# An antibody Fv against a RelE/ParE family toxin

Our target is a bacterial RelE/ParE family toxin from a type II toxin-antitoxin system.

Here is its sequence: MNFGVRTTPEADAQVRAIDGWWRQHRTAAPALFFDELEAAFSLISHAPDLGHSYRRSPIAGTRRVLLPRTRYHVYYVPLDGVVVVLAVWYAKRGNGPPLRLL

Here is the starting Fv, with heavy (HC) and light (LC) chains each numbered sequentially: VH: QVQLVQSGAEVKKPGSSVKVSCKASGGSLLFSIVHWVRQAPGQGLEWIGRILVIFDETNYNQKFKGRATITADKSTSTAYMELSSLRSEDTAVYYCARPRYGGKLYFAYWGQGTLVTVSS VL: QIQLTQSPSSLSASVGDRVTITCSASSSVSYIYWYQQKPGKAPKAWIYYTSNLVSGVPSRFSGSGSGTDYTLTISSLQPEDFATYYCQQRRGYLITFGGGTKVEIK

None of these binders has been made or tested, so every structure and binding effect is a prediction.

## HC CDR3 and CDR2

Let's begin with HC Gly103Ser, at a glycine whose backbone hydrogen-bonds to the toxin's Asp49. In predicted binding, this substitution makes the binder superior to the starting design.

Serine keeps the backbone bond, adds a side-chain bond to Asp49, and rests against target Phe3 and Pro48. Pairing a hydroxyl with a carboxylate probably helps, although contacts in HC CDR1 and CDR2 also rearrange. We keep the serine.

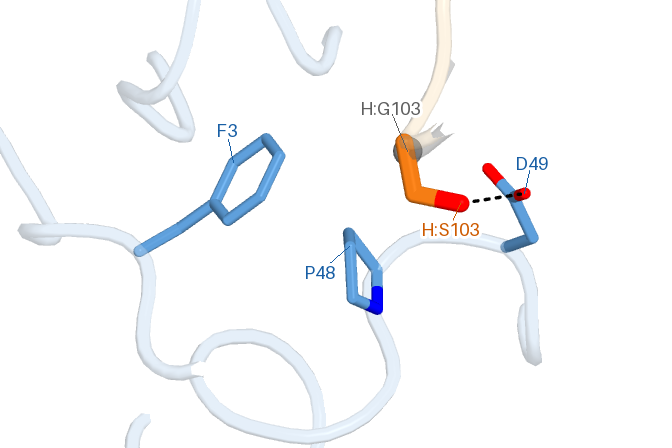
HC Gly103Ser beside target Phe3, Pro48 and Asp49, with the old residue gray, the new one orange and the target blue. Here and below, any dashes link polar atoms that lie close in one sampled model; only those that persist from model to model count as bonds in the text.

Next is HC Tyr101Arg. The tyrosine lies across target Ala60, Gly61, Val77 and Leu79. Our model estimates that this substitution diminishes binding.

In this variant, arginine reaches only Ala60, and the CDR1 and CDR2 rearrangement reverses. Losing contact with the hydrophobic Val77 and Leu79 is a plausible cost, and tyrosine stays.

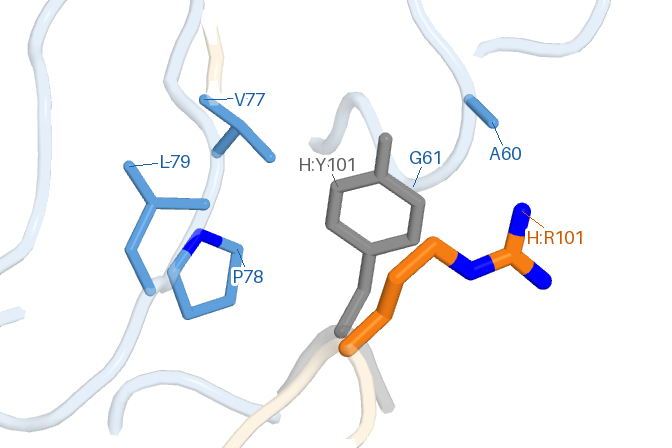
HC Tyr101Arg beside target Ala60, Gly61, Val77 and Leu79.

Now take HC Phe55Ile, Glu57Asp, Tyr101Lys and Ser103Ile together. HC Phe55 touches target Arg6 and Val84, HC Glu57 forms a salt bridge with Arg6, and we have just met the other two. This variant's predicted engagement with the target fades sharply.

The pose shifts. The salt bridge survives, but HC Ile55 loses Val84, HC Lys101 only grazes Ala60, and HC Ile103 touches Asp49 without hydrogen-bonding. Any of these losses could contribute, and we keep none of the substitutions.

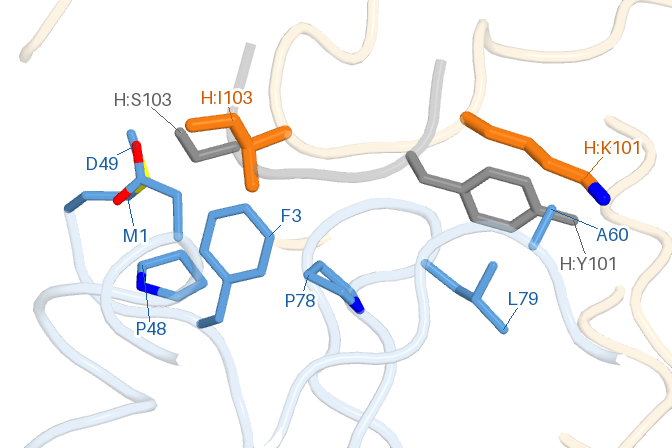
HC Ser103Ile and Tyr101Lys near target Phe3, Asp49, Ala60 and Leu79.

What about HC Leu52Ile, where the leucine leans on target Leu79? One would expect this variant to bind more weakly than the best design so far.

Isoleucine leaves Leu79 and just brushes target Val82. Branching nearer the backbone may fit poorly here, even though HC Ile33 and Arg50 gain contacts. Leucine stays.

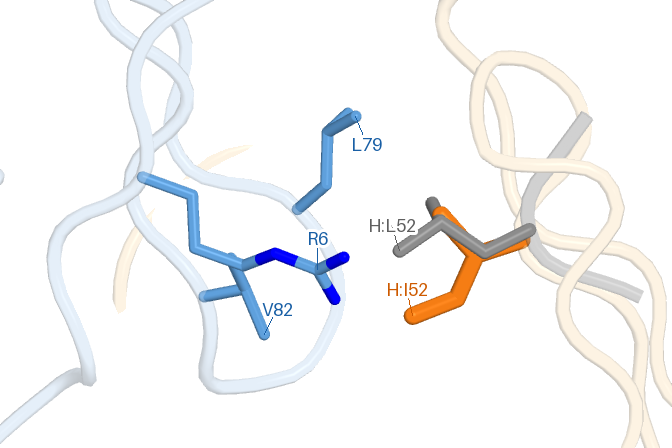
HC Leu52Ile near target Arg6, Leu79 and Val82.

## Around the toxin's Asp80

HC Pro99Ala replaces a proline that sits against target Asp80. In our computational screen, it is predicted to strengthen binding.

Alanine still touches Asp80. Elsewhere, a few contacts disappear while HC Phe31 settles onto target Ile59, Val77 and Leu86. Perhaps removing the proline ring lets the loops fit that hydrophobic surface better. We carry alanine forward.

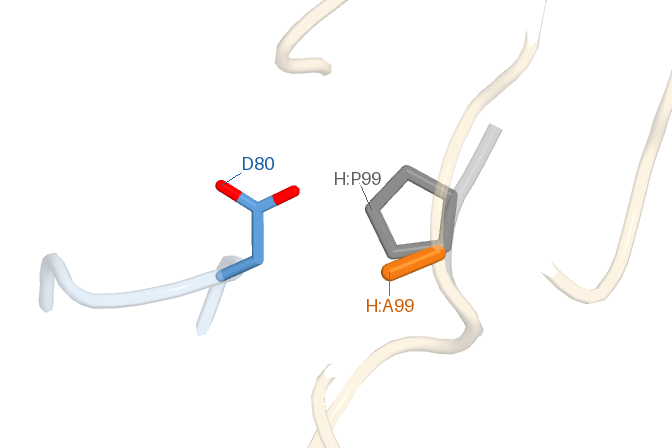
HC Pro99Ala beside target Asp80.

On the other chain, LC Arg90Ser replaces an arginine that forms a salt bridge with Asp80. In predicted binding, this makes the binder far inferior to the best design so far.

No reliable pose emerges, so we cannot inspect new contacts. Presumably a short, neutral serine cannot stand in as the aspartate's charged partner. We retain arginine.

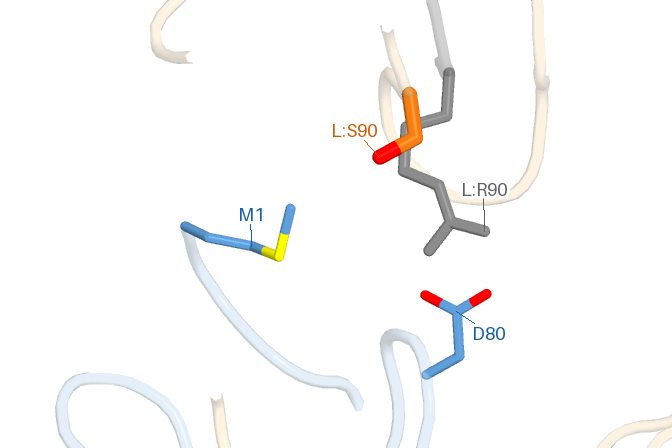
LC Arg90Ser with target Met1 and Asp80.

HC Ile33Val trims one carbon from a side chain touching target Leu79 and Asp80. Our model estimates that it boosts binding.

Valine holds both contacts, and LC Arg90 gains a hydrogen bond to the Asp80 backbone. The smaller side chain may let this target loop seat more comfortably. Valine joins the design.

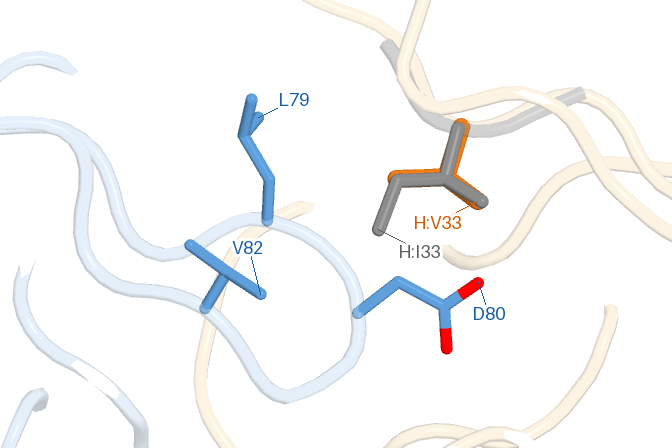
HC Ile33Val near target Leu79, Asp80 and Val82.

## Across the HC loops

Consider HC Ser28Tyr, at a serine that only skims target Leu101. In the model, this variant's engagement with the target fades.

Tyrosine does lie against Leu101, but HC Leu30 loses its own contact there. The ring may be displacing a better hydrophobic partner, and serine stays.

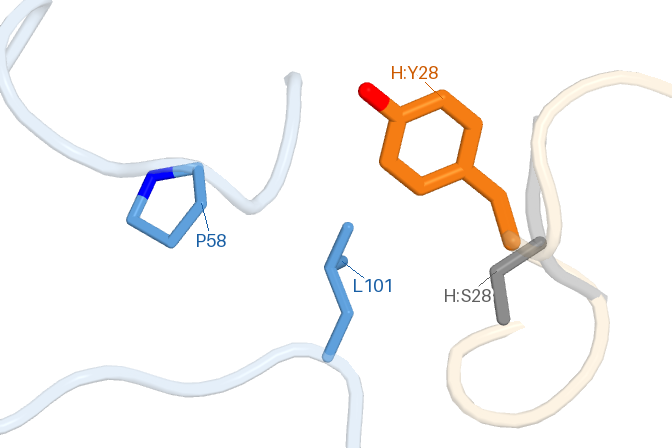
HC Ser28Tyr near target Pro58 and Leu101.

HC Tyr101Arg now returns, with HC Ala99 and Val33 in place. The tyrosine still covers target Ala60, Gly61, Val77 and Leu79. One would expect this variant to bind about as tightly as the best design so far.

This time arginine reaches Val77 and Leu79 and hydrogen-bonds to the Ala60 backbone. Keeping that hydrophobic pair covered may explain why the same substitution fares differently in new surroundings. With no clear gain, we keep tyrosine.

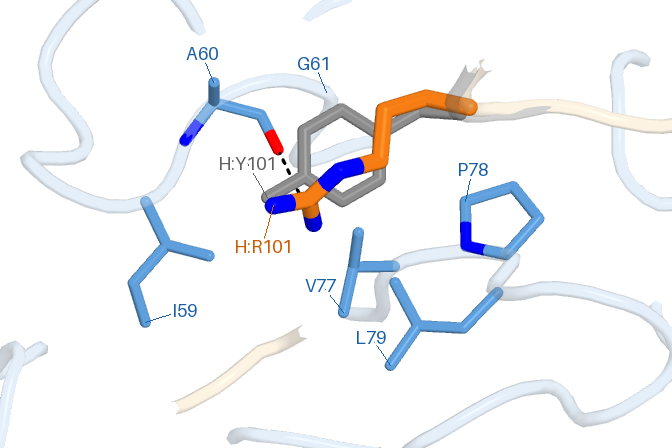
HC Tyr101Arg with target Ile59, Ala60, Val77 and Leu79.

HC Val53Ile enlarges a residue with no lasting target contact. Our screen predicts essentially unchanged binding.

Isoleucine finds no steady partner either, which probably explains the result, although HC Ala99 slips off target Asp80. We stay with valine.

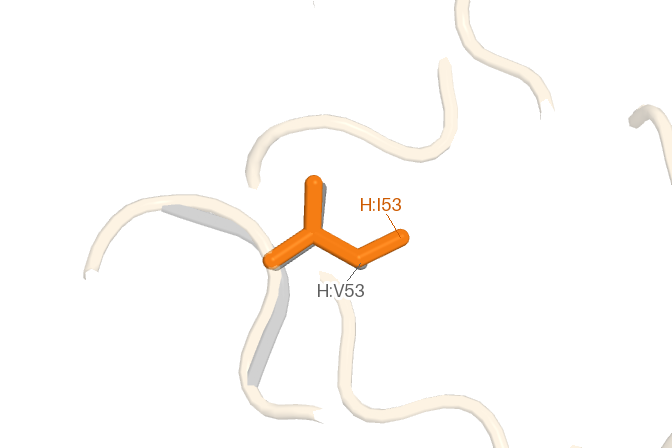
HC Val53Ile, with no target residue close enough to draw.

Now for HC Gly102Pro. This glycine shares a backbone-to-backbone hydrogen bond with target Pro78. In modelled binding, the substitution makes the binder inferior to the best design so far.

Proline touches target Pro78 and Leu79, but the hydrogen bond disappears, HC Tyr101 leaves Ala60 and Gly61, and HC Ala99 leaves Asp80. Proline has no amide hydrogen and restricts the backbone, and either could be responsible. Glycine stays.

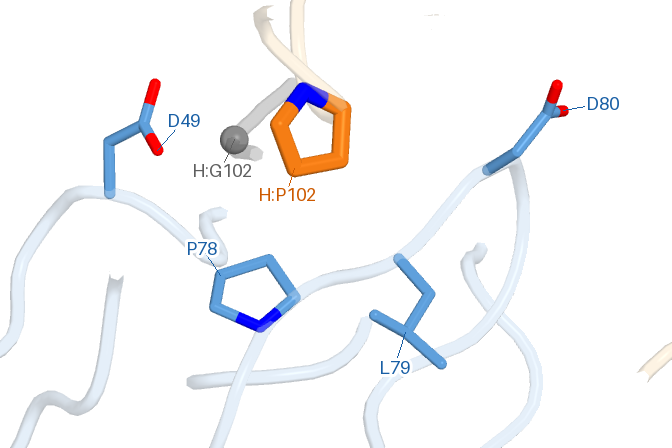
HC Gly102Pro near target Asp49, Pro78, Leu79 and Asp80.

## The toxin's N-terminus and the surface around Leu79

Here HC Val34Ile, Glu57Asp, Arg100Pro and Leu105Val arrive together. HC Val34 and Arg100 have no persistent target contacts, HC Glu57 pairs with target Arg6, and HC Leu105 touches target Met1, Phe3 and Asp80. Our model estimates that the combination boosts binding.

Aspartate and valine keep their predecessors' partners, isoleucine and proline gain none, and HC Ser103 loses Phe3. So the contacts do not explain the improvement. Proline might steady the loop, but we cannot credit any single substitution. All four go forward.

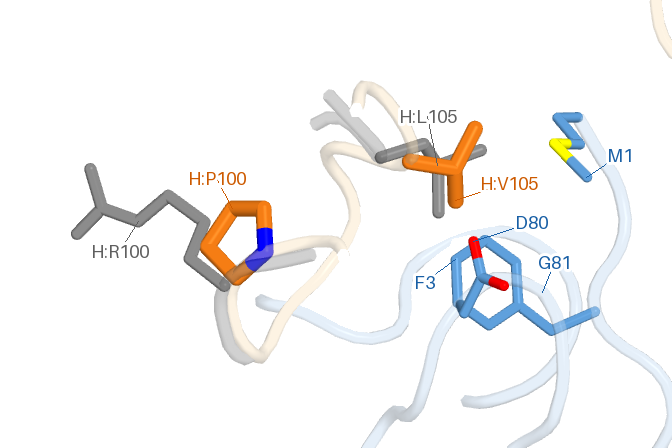
HC Leu105Val and Arg100Pro with target Met1, Phe3, Asp80 and Gly81.

LC Tyr31Phe removes the hydroxyl from a tyrosine that touches target Met1 and hydrogen-bonds to its backbone. This variant's predicted engagement remains about steady.

Phenylalanine preserves the ring contact without the hydrogen bond, suggesting that the bond adds little. We leave tyrosine in place.

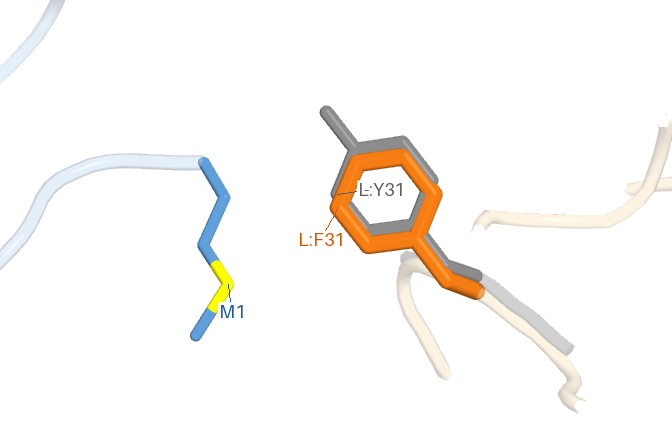
LC Tyr31Phe beside target Met1.

Another variant combines HC Val33Leu, Tyr101His and Gly102Tyr with LC Tyr49Leu. On the target, the old residues respectively meet Leu79 and Asp80, the patch around Val77, the Pro78 backbone, and Met1. One would expect this variant to bind much more weakly than the best design so far.

The model cannot place it with confidence. A bulky ring in place of glycine might crowd the interface, but that substitution is not isolated. We set the variant aside.

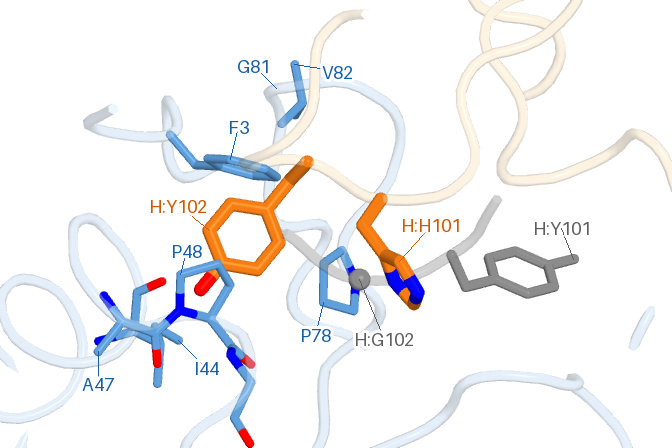
HC Gly102Tyr and Tyr101His laid onto the earlier design's pose, near target Phe3, Pro48, Asp49 and Pro78.

Then come HC Phe31Asn, Val33Arg, Tyr101Leu and Val105His. HC Phe31 touches target Ile59, Leu79, Leu86 and Leu101. HC Val33 and Tyr101 also meet Leu79, while HC Val105 meets Met1, Phe3 and Asp80. Our screen predicts that this combination greatly weakens binding.

Again there is no trustworthy pose. Swapping three hydrophobic side chains for polar or charged ones plausibly disrupts the packing, though we cannot apportion the blame. We drop this variant too.

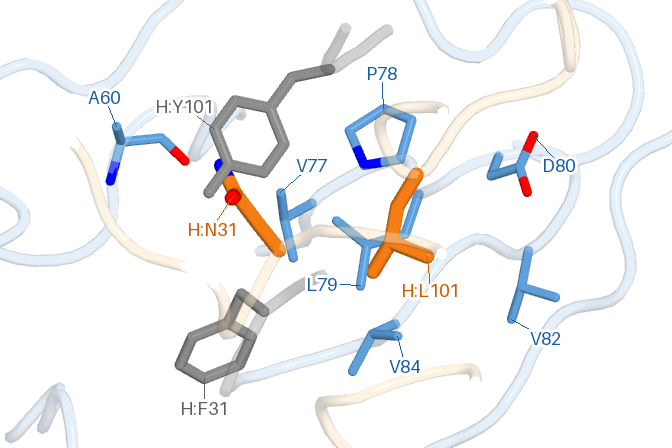
HC Phe31Asn and Tyr101Leu laid onto the earlier design's pose, near target Ala60, Val77 and Leu79.

## What this target wants

The best design overall carries HC Ile33Val, Val34Ile, Glu57Asp, Pro99Ala, Arg100Pro, Gly103Ser and Leu105Val. It is predicted to bind far better than the start, through a confidently modelled interface.

Here is its sequence: VH: QVQLVQSGAEVKKPGSSVKVSCKASGGSLLFSVIHWVRQAPGQGLEWIGRILVIFDDTNYNQKFKGRATITADKSTSTAYMELSSLRSEDTAVYYCARAPYGSKVYFAYWGQGTLVTVSS VL: QIQLTQSPSSLSASVGDRVTITCSASSSVSYIYWYQQKPGKAPKAWIYYTSNLVSGVPSRFSGSGSGTDYTLTISSLQPEDFATYYCQQRRGYLITFGGGTKVEIK

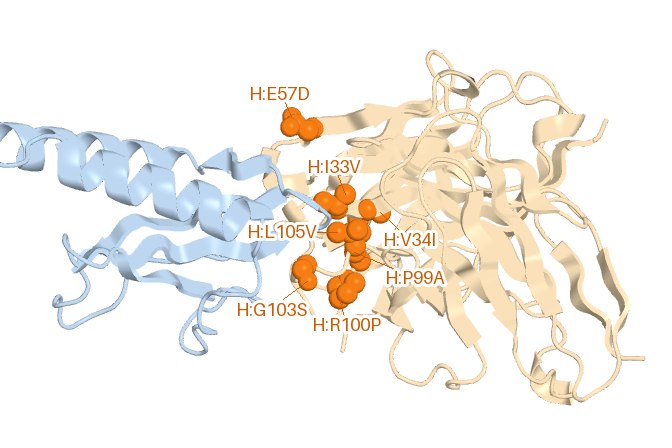
The whole final complex, with the target pale blue, the binder pale orange and side chains that differ from the start as orange spheres.

So what do the predictions favor? Around target Asp80, they favor a positive charge at LC Arg90, a hydrogen bond from HC His35, and compact side chains at HC Val33 and Ala99. In HC CDR3, they favor Gly102 for its backbone bond to target Pro78, and Ser103 for offering a hydroxyl to target Asp49.

They also favor covering the toxin's hydrophobic surface. HC Phe31 and Tyr101 do this around Leu79, and HC Leu52, Ile54 and Phe55 around Val82 and Val84. HC Val105 and the rings of LC Tyr31 and Tyr49 meet target Met1, while an acidic residue at HC position 57 pairs with target Arg6.

The predictions argue against serine at LC position 90 and, on the HC, against proline at 102, isoleucine at 52 and tyrosine at 28. Arginine at HC position 101 looks tolerable only when it still reaches the toxin's Val77 and Leu79.